# Side-chain swaps in a minibinder against GMP synthase

GMP synthase target sequence: MQQPSETPGFQSRCRTFRRKKPTIPPPPPESHAMPEQSTSLNLIQHHPAEGPGAIDDWAESRGLTLKVFRADLGQLPPAGAAPVIILGGPYEASAGPQWLAEERKWLAASIAQGAPVFAICLGAQLLALSLGGNVRRMARTETGWTTVTFADGRALNVLEWHEDAIDLPPDARLLASSVQCEQQMYAVSSTRVGLQFHPEWNAESVALLNAHFGEESPLPRDQNDNAAYRLVFDWLQATLDEWHAATPRA

Starting binder sequence: MPRRIRDEDTTPEGLRRHYESFIAYLDRMVEELDLTPEELAEYERGRSQPNAAEAAFLAYDVVLRKAKRR

The two are predicted to dock like this:
Amino acid sequence: MQQPSETPGFQSRCRTFRRKKPTIPPPPPESHAMPEQSTSLNLIQHHPAEGPGAIDDWAESRGLTLKVFRADLGQLPPAGAAPVIILGGPYEASAGPQWLAEERKWLAASIAQGAPVFAICLGAQLLALSLGGNVRRMARTETGWTTVTFADGRALNVLEWHEDAIDLPPDARLLASSVQCEQQMYAVSSTRVGLQFHPEWNAESVALLNAHFGEESPLPRDQNDNAAYRLVFDWLQATLDEWHAATPRA
Amino acid sequence: MPRRIRDEDTTPEGLRRHYESFIAYLDRMVEELDLTPEELAEYERGRSQPNAAEAAFLAYDVVLRKAKRR
Repeated sequence: MQQPSETPGFQSRCRTFRRKKPTIPPPPPESHAMPEQSTSLNLIQHHPAEGPGAIDDWAESRGLTLKVFRADLGQLPPAGAAPVIILGGPYEASAGPQWLAEERKWLAASIAQGAPVFAICLGAQLLALSLGGNVRRMARTETGWTTVTFADGRALNVLEWHEDAIDLPPDARLLASSVQCEQQMYAVSSTRVGLQFHPEWNAESVALLNAHFGEESPLPRDQNDNAAYRLVFDWLQATLDEWHAATPRA
Repeated sequence: MPRRIRDEDTTPEGLRRHYESFIAYLDRMVEELDLTPEELAEYERGRSQPNAAEAAFLAYDVVLRKAKRR
């Protein structure tokens, strides 16, 4: 269930949500289980209000542990070929604080080493820049539920909140568009995927984002049913399956 | 998400002010959440960290976990 409402009372079962004390870079991921092994998946977060959201539930259902690196605290995994999810944030992709400049260098180095990347919003803009694309300001912010159309003609209503658009890298395939923003989802190879919209934002995420950021243009408080985003999560899963087939586990 | 932290405010001091403002908002939310004594103690330890970004992350984590239970 990816649509918790505001009804649940005290729930001690939720204490399994991973929270790490930031002291030293997270230990290397380890996978040890009998008879099956779980594995780790690196995730870059840029702001407390834009965390993994529904990606936590998806990862749990797959037996994956998300290793969250807080780039705004200067935490990044070693540059290398390990797969990574890169979330959004309230920053300009080509500028911003020094830690974001370090993240751009880290991303370029990891891409050069073959790292698969699944990137959302700011993350998708960072990925596009590293691959030779560009980021530009749109005439109007795209906010709220928007219809995106995939290349095969299917349509999905997605949650948007962005004011920048992506000019795709030269080798990118455009996977989804909206009326207001042509580049909603793209791929460069089968292992580098960027999307402008937010399949990870569940109802709790939206409530907290609106409380702090939404004064002038609040996001709608509709419940997010992750089943409606199944196509996007299937794409993430296919990307991870290719990673496992090509990349040794850590 | 829109650029709610402008480039001129991304100096270390600007980011500190942003995270302190974010924590002040969380403090108000906590007044309306029915935190257990253990949850409140965790919140207070987190928000009291000297690095404001770390404090914001730790404080937010408590609020988010409580909101998921509601």

The structures and binding effects described here were computed, and all would need confirmation by experiment.

## The helical body and the N-terminal loop

Per the model, binding after the helix 3 swap L58->W moved neither up nor down appreciably relative to the starting design. Neither side chain held a consistent contact with the target, which probably explained the tolerance, although binder F57 gained a contact with target L73. The starting design remained the template, the best design so far and the basis for the next trial.

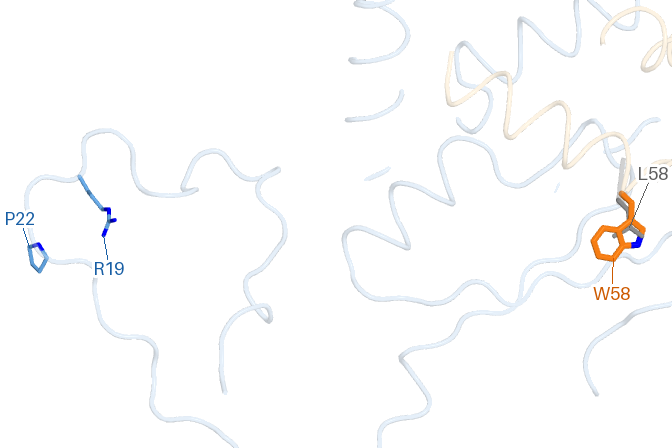
The L58->W swap, with the old side chain in gray, the new one in orange, and target R19 and P22 in blue. Only one of the repeated predictions is pictured each time, with dashes for its possible hydrogen bonds; only those that persist from model to model count as bonds in the text.

The swap E39->K was made in helix 2, and the predicted outcome was a large decline in binding. Binder E39 had no persistent target contact, yet the variant could not be placed reliably on the target. The charge reversal may have disturbed the binder's electrostatics, but the contacts offered no explanation. The swap was discarded.

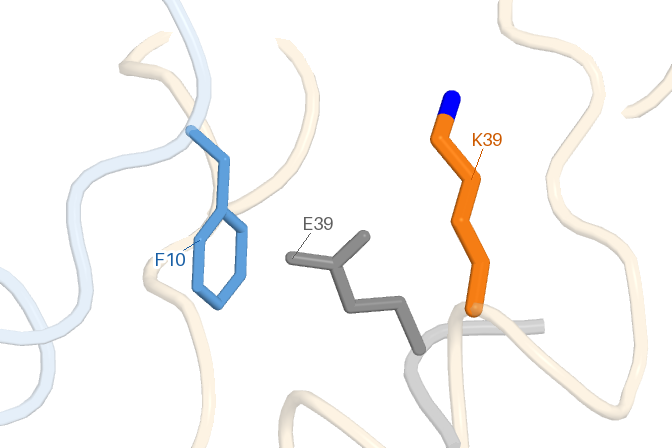
The E39->K variant laid onto the earlier design's pose, with target F10.

Predicted engagement of the target by the D7->P variant intensified greatly. In the N-terminal loop, binder D7 had placed its negative charge near target E92. Proline instead rested against target E92 and A95, and binder F57 gained a contact with target L73. Relief of charge repulsion was a likely cause, perhaps helped by proline stiffening the loop. This variant became the template.

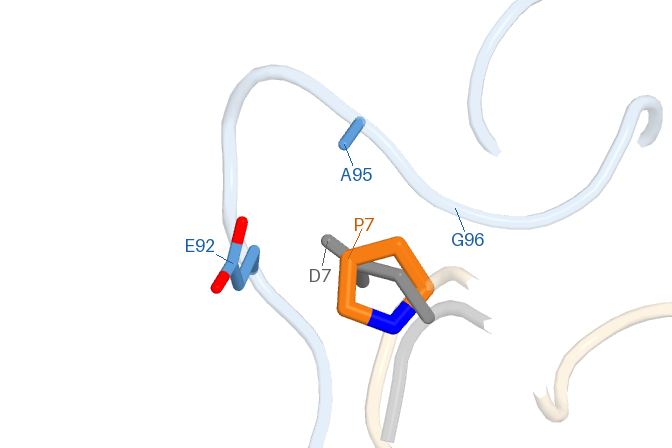
The D7->P swap with target E92, A95 and G96.

## The central faces of helices 1 and 3

With Y19->K in helix 1, the binder was predicted to bind far less readily. Binder Y19 had lain against target P48 and hydrogen-bonded to target D72, whereas the lysine variant had no dependable bound arrangement. Although lysine can pair with aspartate, its flexible, charged chain apparently could not replace an aromatic ring beside the proline. The template kept Y19.

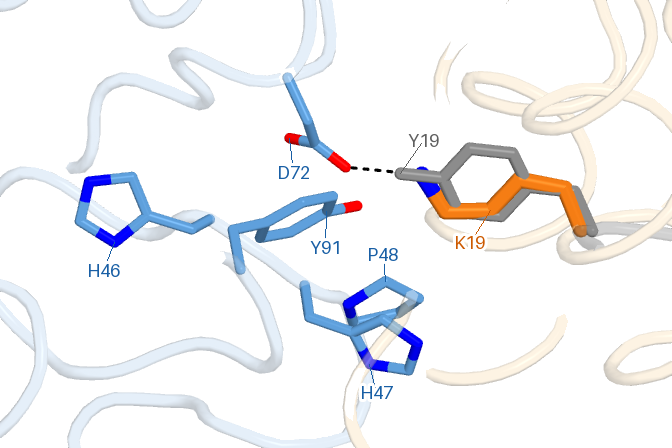
The Y19->K swap with target H47, P48, D72 and Y91.

Modelled binding after A53->L, in helix 3, moved sharply downward relative to the template. Binder A53 had only grazed target D72 and L73. Leucine made fuller contact with both, but the binder shifted and its M1 lost contact with target P90. The larger side chain seemed to fit only by displacing the binder, and it was not retained.

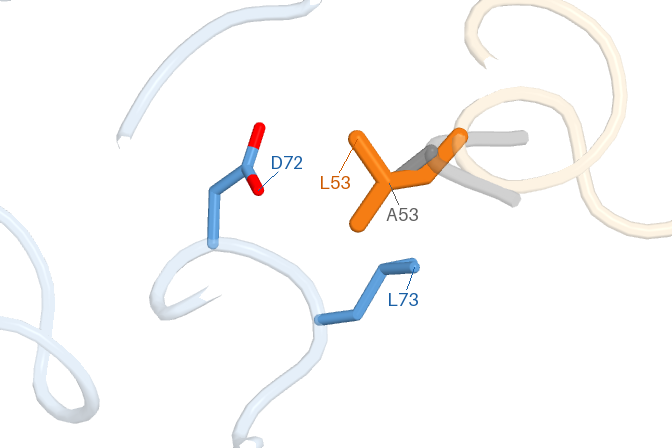
The A53->L swap with target D72 and L73.

The next trial introduced D61->F in helix 3, and the computed outcome was a steep decline in binding. Neither residue held a stable target contact in this comparison. The binder moved, however: its F57 lost target H47, D72 and L73, while its R4 gained target P90. The penalty plausibly came from this rearrangement, and D61 stayed in the template.

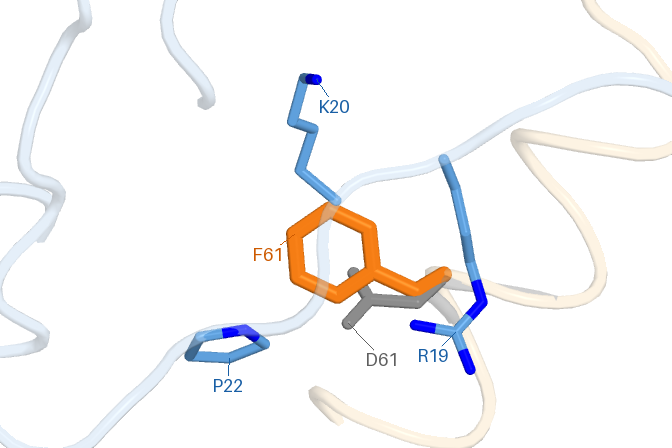
The D61->F swap with target R19, K20 and P22, the old binder laid onto the new pose.

Modelled engagement by the A53->E variant waned severely. Glutamate leaned on target L73, and binder K68 gained a backbone hydrogen bond with target E204. An acid near target D72 may have been repelled, but since neutral leucine had also fared badly, limited room was the simpler shared explanation. Alanine was kept.

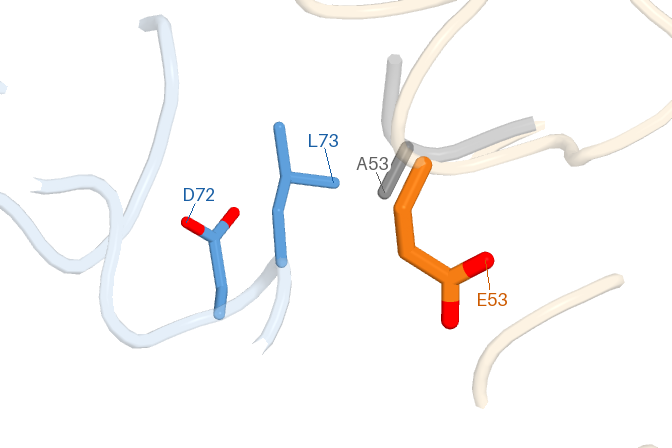
The A53->E swap with target D72 and L73.

Carrying H18->Y in helix 1, the binder was expected to bind much less readily. Like histidine, tyrosine hydrogen-bonded to target H47, and it also lay against that residue, but binder M1 lost its contact with target P90. The bigger ring may have gained local contact at the expense of the N-terminus. The swap was dropped.

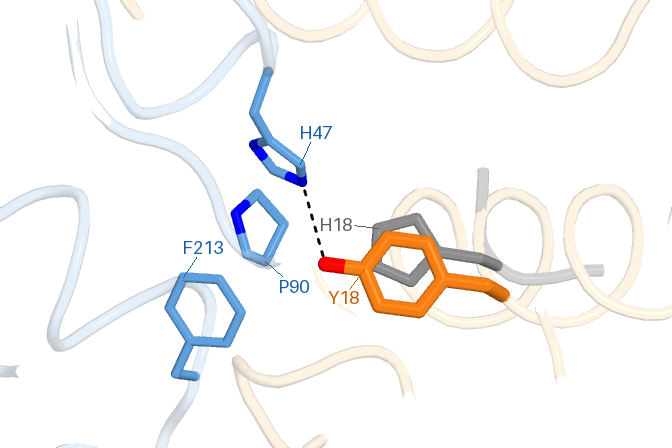
The H18->Y swap with target H47, P90 and F213.

In the model, binding after F22->Y, also in helix 1, fell far below that of the template. Binder F22 had nestled among target H47, P48, A49 and H212, and tyrosine kept all of these except A49. Because the side chains differ only by a hydroxyl, the result suggested a snug site that could not accommodate an added polar group. F22 was retained.

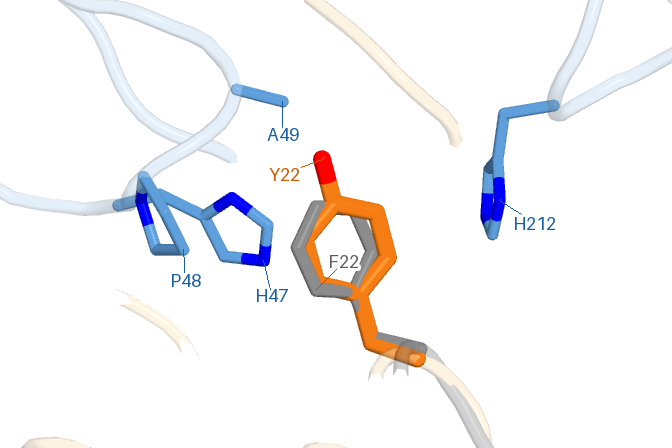
The F22->Y swap with target H47, P48, A49 and H212.

## Along the target's helical surface

The swap Y25->A was made in helix 1, and the predicted outcome was an improvement in binding. Binder Y25 had pressed against target A211 and H212 and hydrogen-bonded to their backbone, while alanine kept only a contact with H212. The contacts alone did not explain the gain, though the bulky ring may have hindered seating against the target helix. This variant, which also carried P7, became the template.

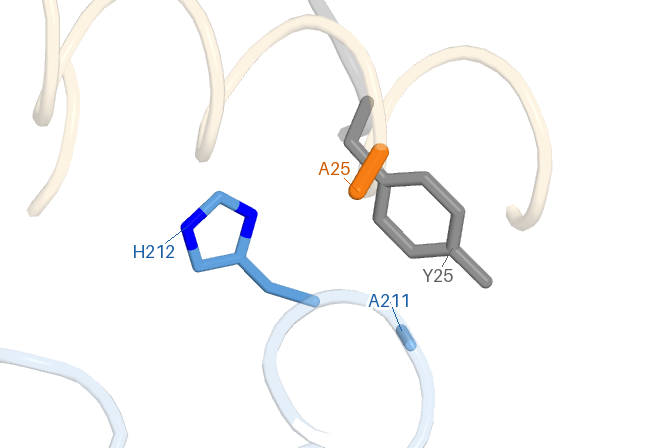
The Y25->A swap with target A211 and H212.

Computed engagement by the A67->L variant waned. Near the end of helix 3, binder A67 had lightly brushed target E204, whereas leucine lay against target L208. Pairing two leucines is ordinarily favorable, so the new contact did not account for the decline. The template kept alanine.

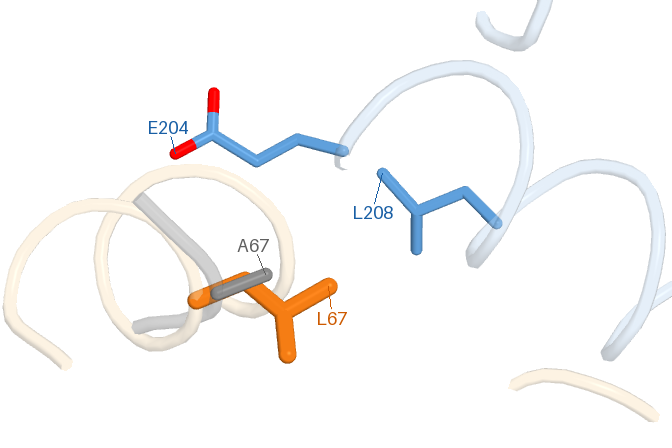
The A67->L swap with target E204 and L208.

With K68->T at the adjacent position, the binder was predicted to bind about as before. Threonine preserved the contact with target E204, and binder M29 gained one with target H212. The positive charge of lysine therefore appeared to contribute little, despite its acidic neighbor. The template was unchanged.

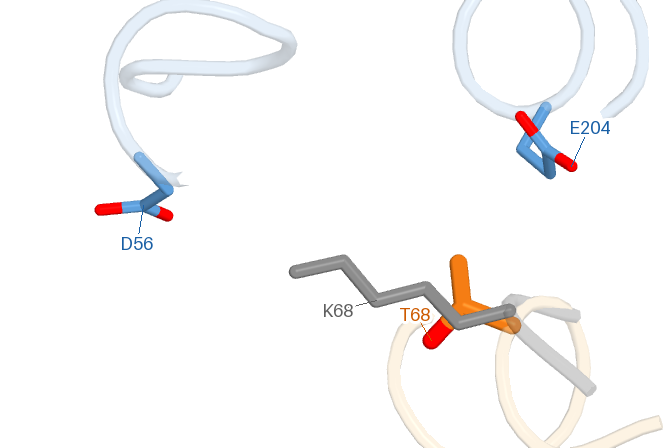
The K68->T swap with target D56 and E204.

## The N-terminus and the target's central loops

Per the model, binding after R3->K, in the N-terminal loop, stayed roughly level with the template. Binder R3 had made only glancing contact with target P90. Lysine hydrogen-bonded to the backbone of target Y91 and met target E163, while binder M29 gained target H212. These additions brought no evident advantage, and the swap was not carried forward.

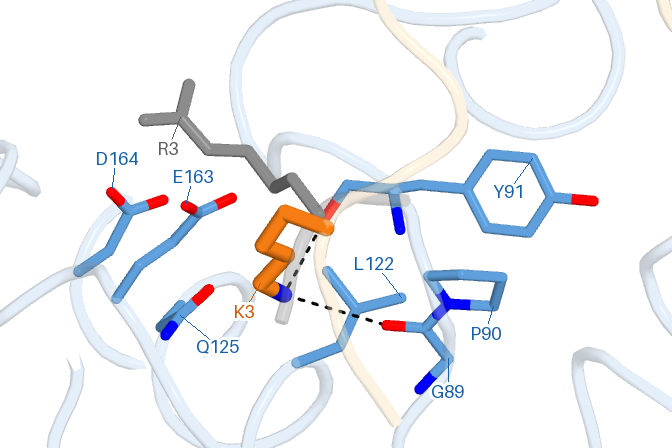
The R3->K swap with target P90, Y91, E163 and D164.

Helix 3 then received A56->S, and the computed outcome was a decline in binding. Both residues only skimmed target P48, so the contacts left the result unexplained. Serine is more polar than alanine and less inclined to form a helix, and either property might have mattered. A56 was kept.

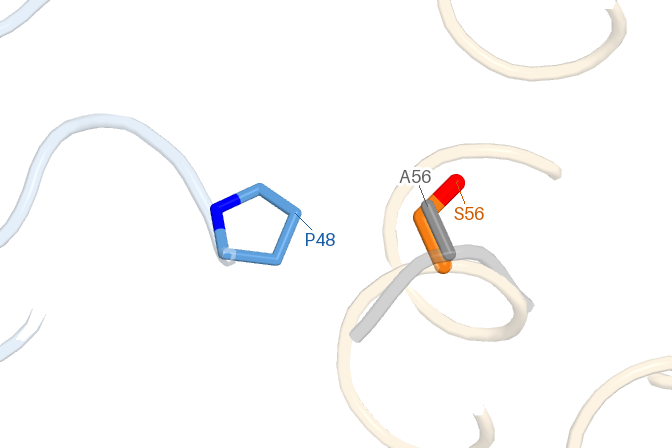
The A56->S swap with target P48.

Predicted engagement by the R3->G variant persisted essentially unchanged. Glycine lay just within reach of target P90, W161 and F213, and binder P2 gained contacts with target E50, L209 and F213. Together with the lysine trial, this implied that position 3 required neither length nor positive charge. The template retained arginine.

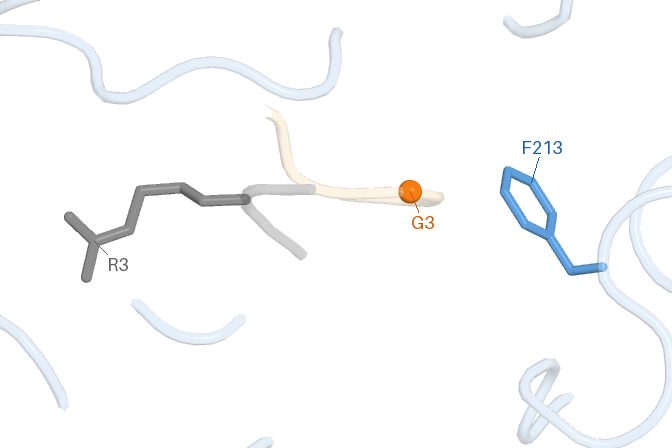
The R3->G swap with target F213, the old binder laid onto the new pose.

Bearing H18->N, the binder was expected to bind less readily. Asparagine preserved the hydrogen bond to target H47, while binder Y60 lost target A49 and binder R3 gained target W201. Since tyrosine and asparagine had both kept that bond and still fared worse, the size and shape of histidine seemed to matter as well. H18 remained.

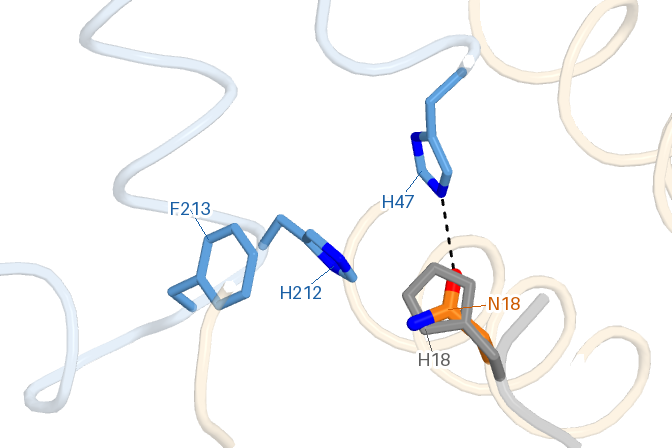
The H18->N swap with target H47, H212 and F213.

Modelled binding after Y19->F showed no clear movement from the template. In that template, binder Y19 contacted target P48 and hydrogen-bonded to target D72 and Y91. Phenylalanine gave up the bonds but rested against target H47 and P48. Set beside the lysine result, this pointed to the ring as the important feature and the hydroxyl as dispensable. Y19 was kept.

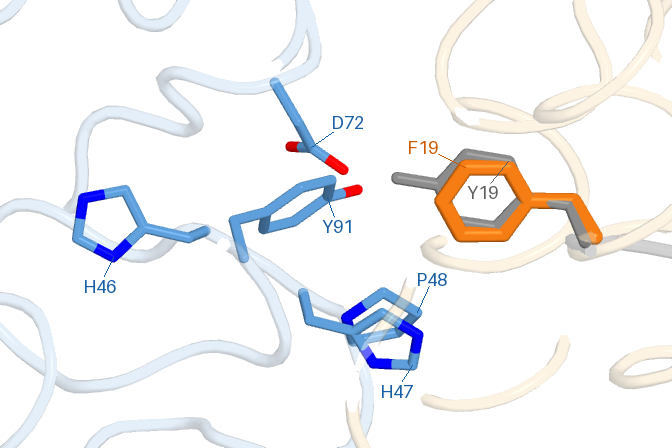
The Y19->F swap with target H47, P48, D72 and Y91.

The swap F57->Y was made in helix 3, and the predicted outcome was an improvement in binding. In the template, binder F57 contacted target P48 and R70. Tyrosine kept these, extended to target Q45, H47, D72 and L73, and hydrogen-bonded to target D72 and the backbone of target H47. Unlike at binder position 22, the added hydroxyl found polar partners, which probably helped anchor the ring. The swap was adopted.

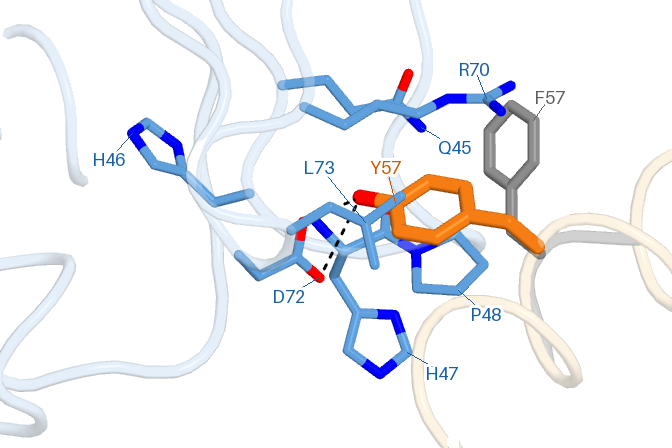
The F57->Y swap with target Q45, H47, P48, R70, D72 and L73.

## The interface as a whole

The best design combined D7->P, Y25->A and F57->Y. It was predicted to bind far better than the starting design, and its interface was modelled with confidence.

Final binder sequence: MPRRIRPEDTTPEGLRRHYESFIAALDRMVEELDLTPEELAEYERGRSQPNAAEAAYLAYDVVLRKAKRR

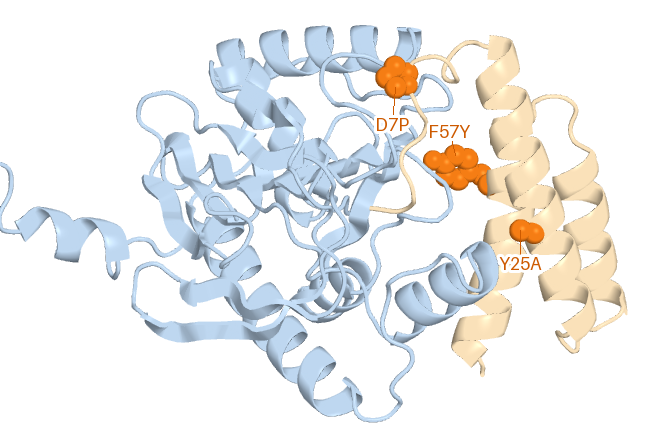
The final complex, with the target in pale blue, the binder in pale orange, and side chains that differ from the start as orange spheres.

The predictions favored an aromatic cluster around the target's H47–A49 loop, built from binder H18, Y19, F22, Y57 and Y60. Among the residues tried, histidine suited position 18, either tyrosine or phenylalanine suited 19, phenylalanine suited 22, and tyrosine suited 57. The value of a ring hydroxyl thus depended on its surroundings. Y60 was not varied.

On one side of this cluster, binder M1 and I5 formed backbone hydrogen bonds with target W161 and P90, respectively. Here the predictions favored proline over an acid at binder position 7, beside target E92, and left position 3 permissive. On the other side, binder M29, Y60, L64 and A67 offered a nonpolar surface to target L208, and a small residue was preferred at binder position 25, against target H212.

The predictions argued against replacing the binder's alanines at 53, 56 and 67 with the larger or more polar residues tried, and against lysine at 19. They also favored keeping binder E39, for reasons that remained unclear, and binder D61, which formed a salt bridge with target R70 in the final model. Extra contacts alone were a poor guide: predicted binding was best served by rings that fitted, small side chains where room seemed limited, and removal of the acid facing target E92.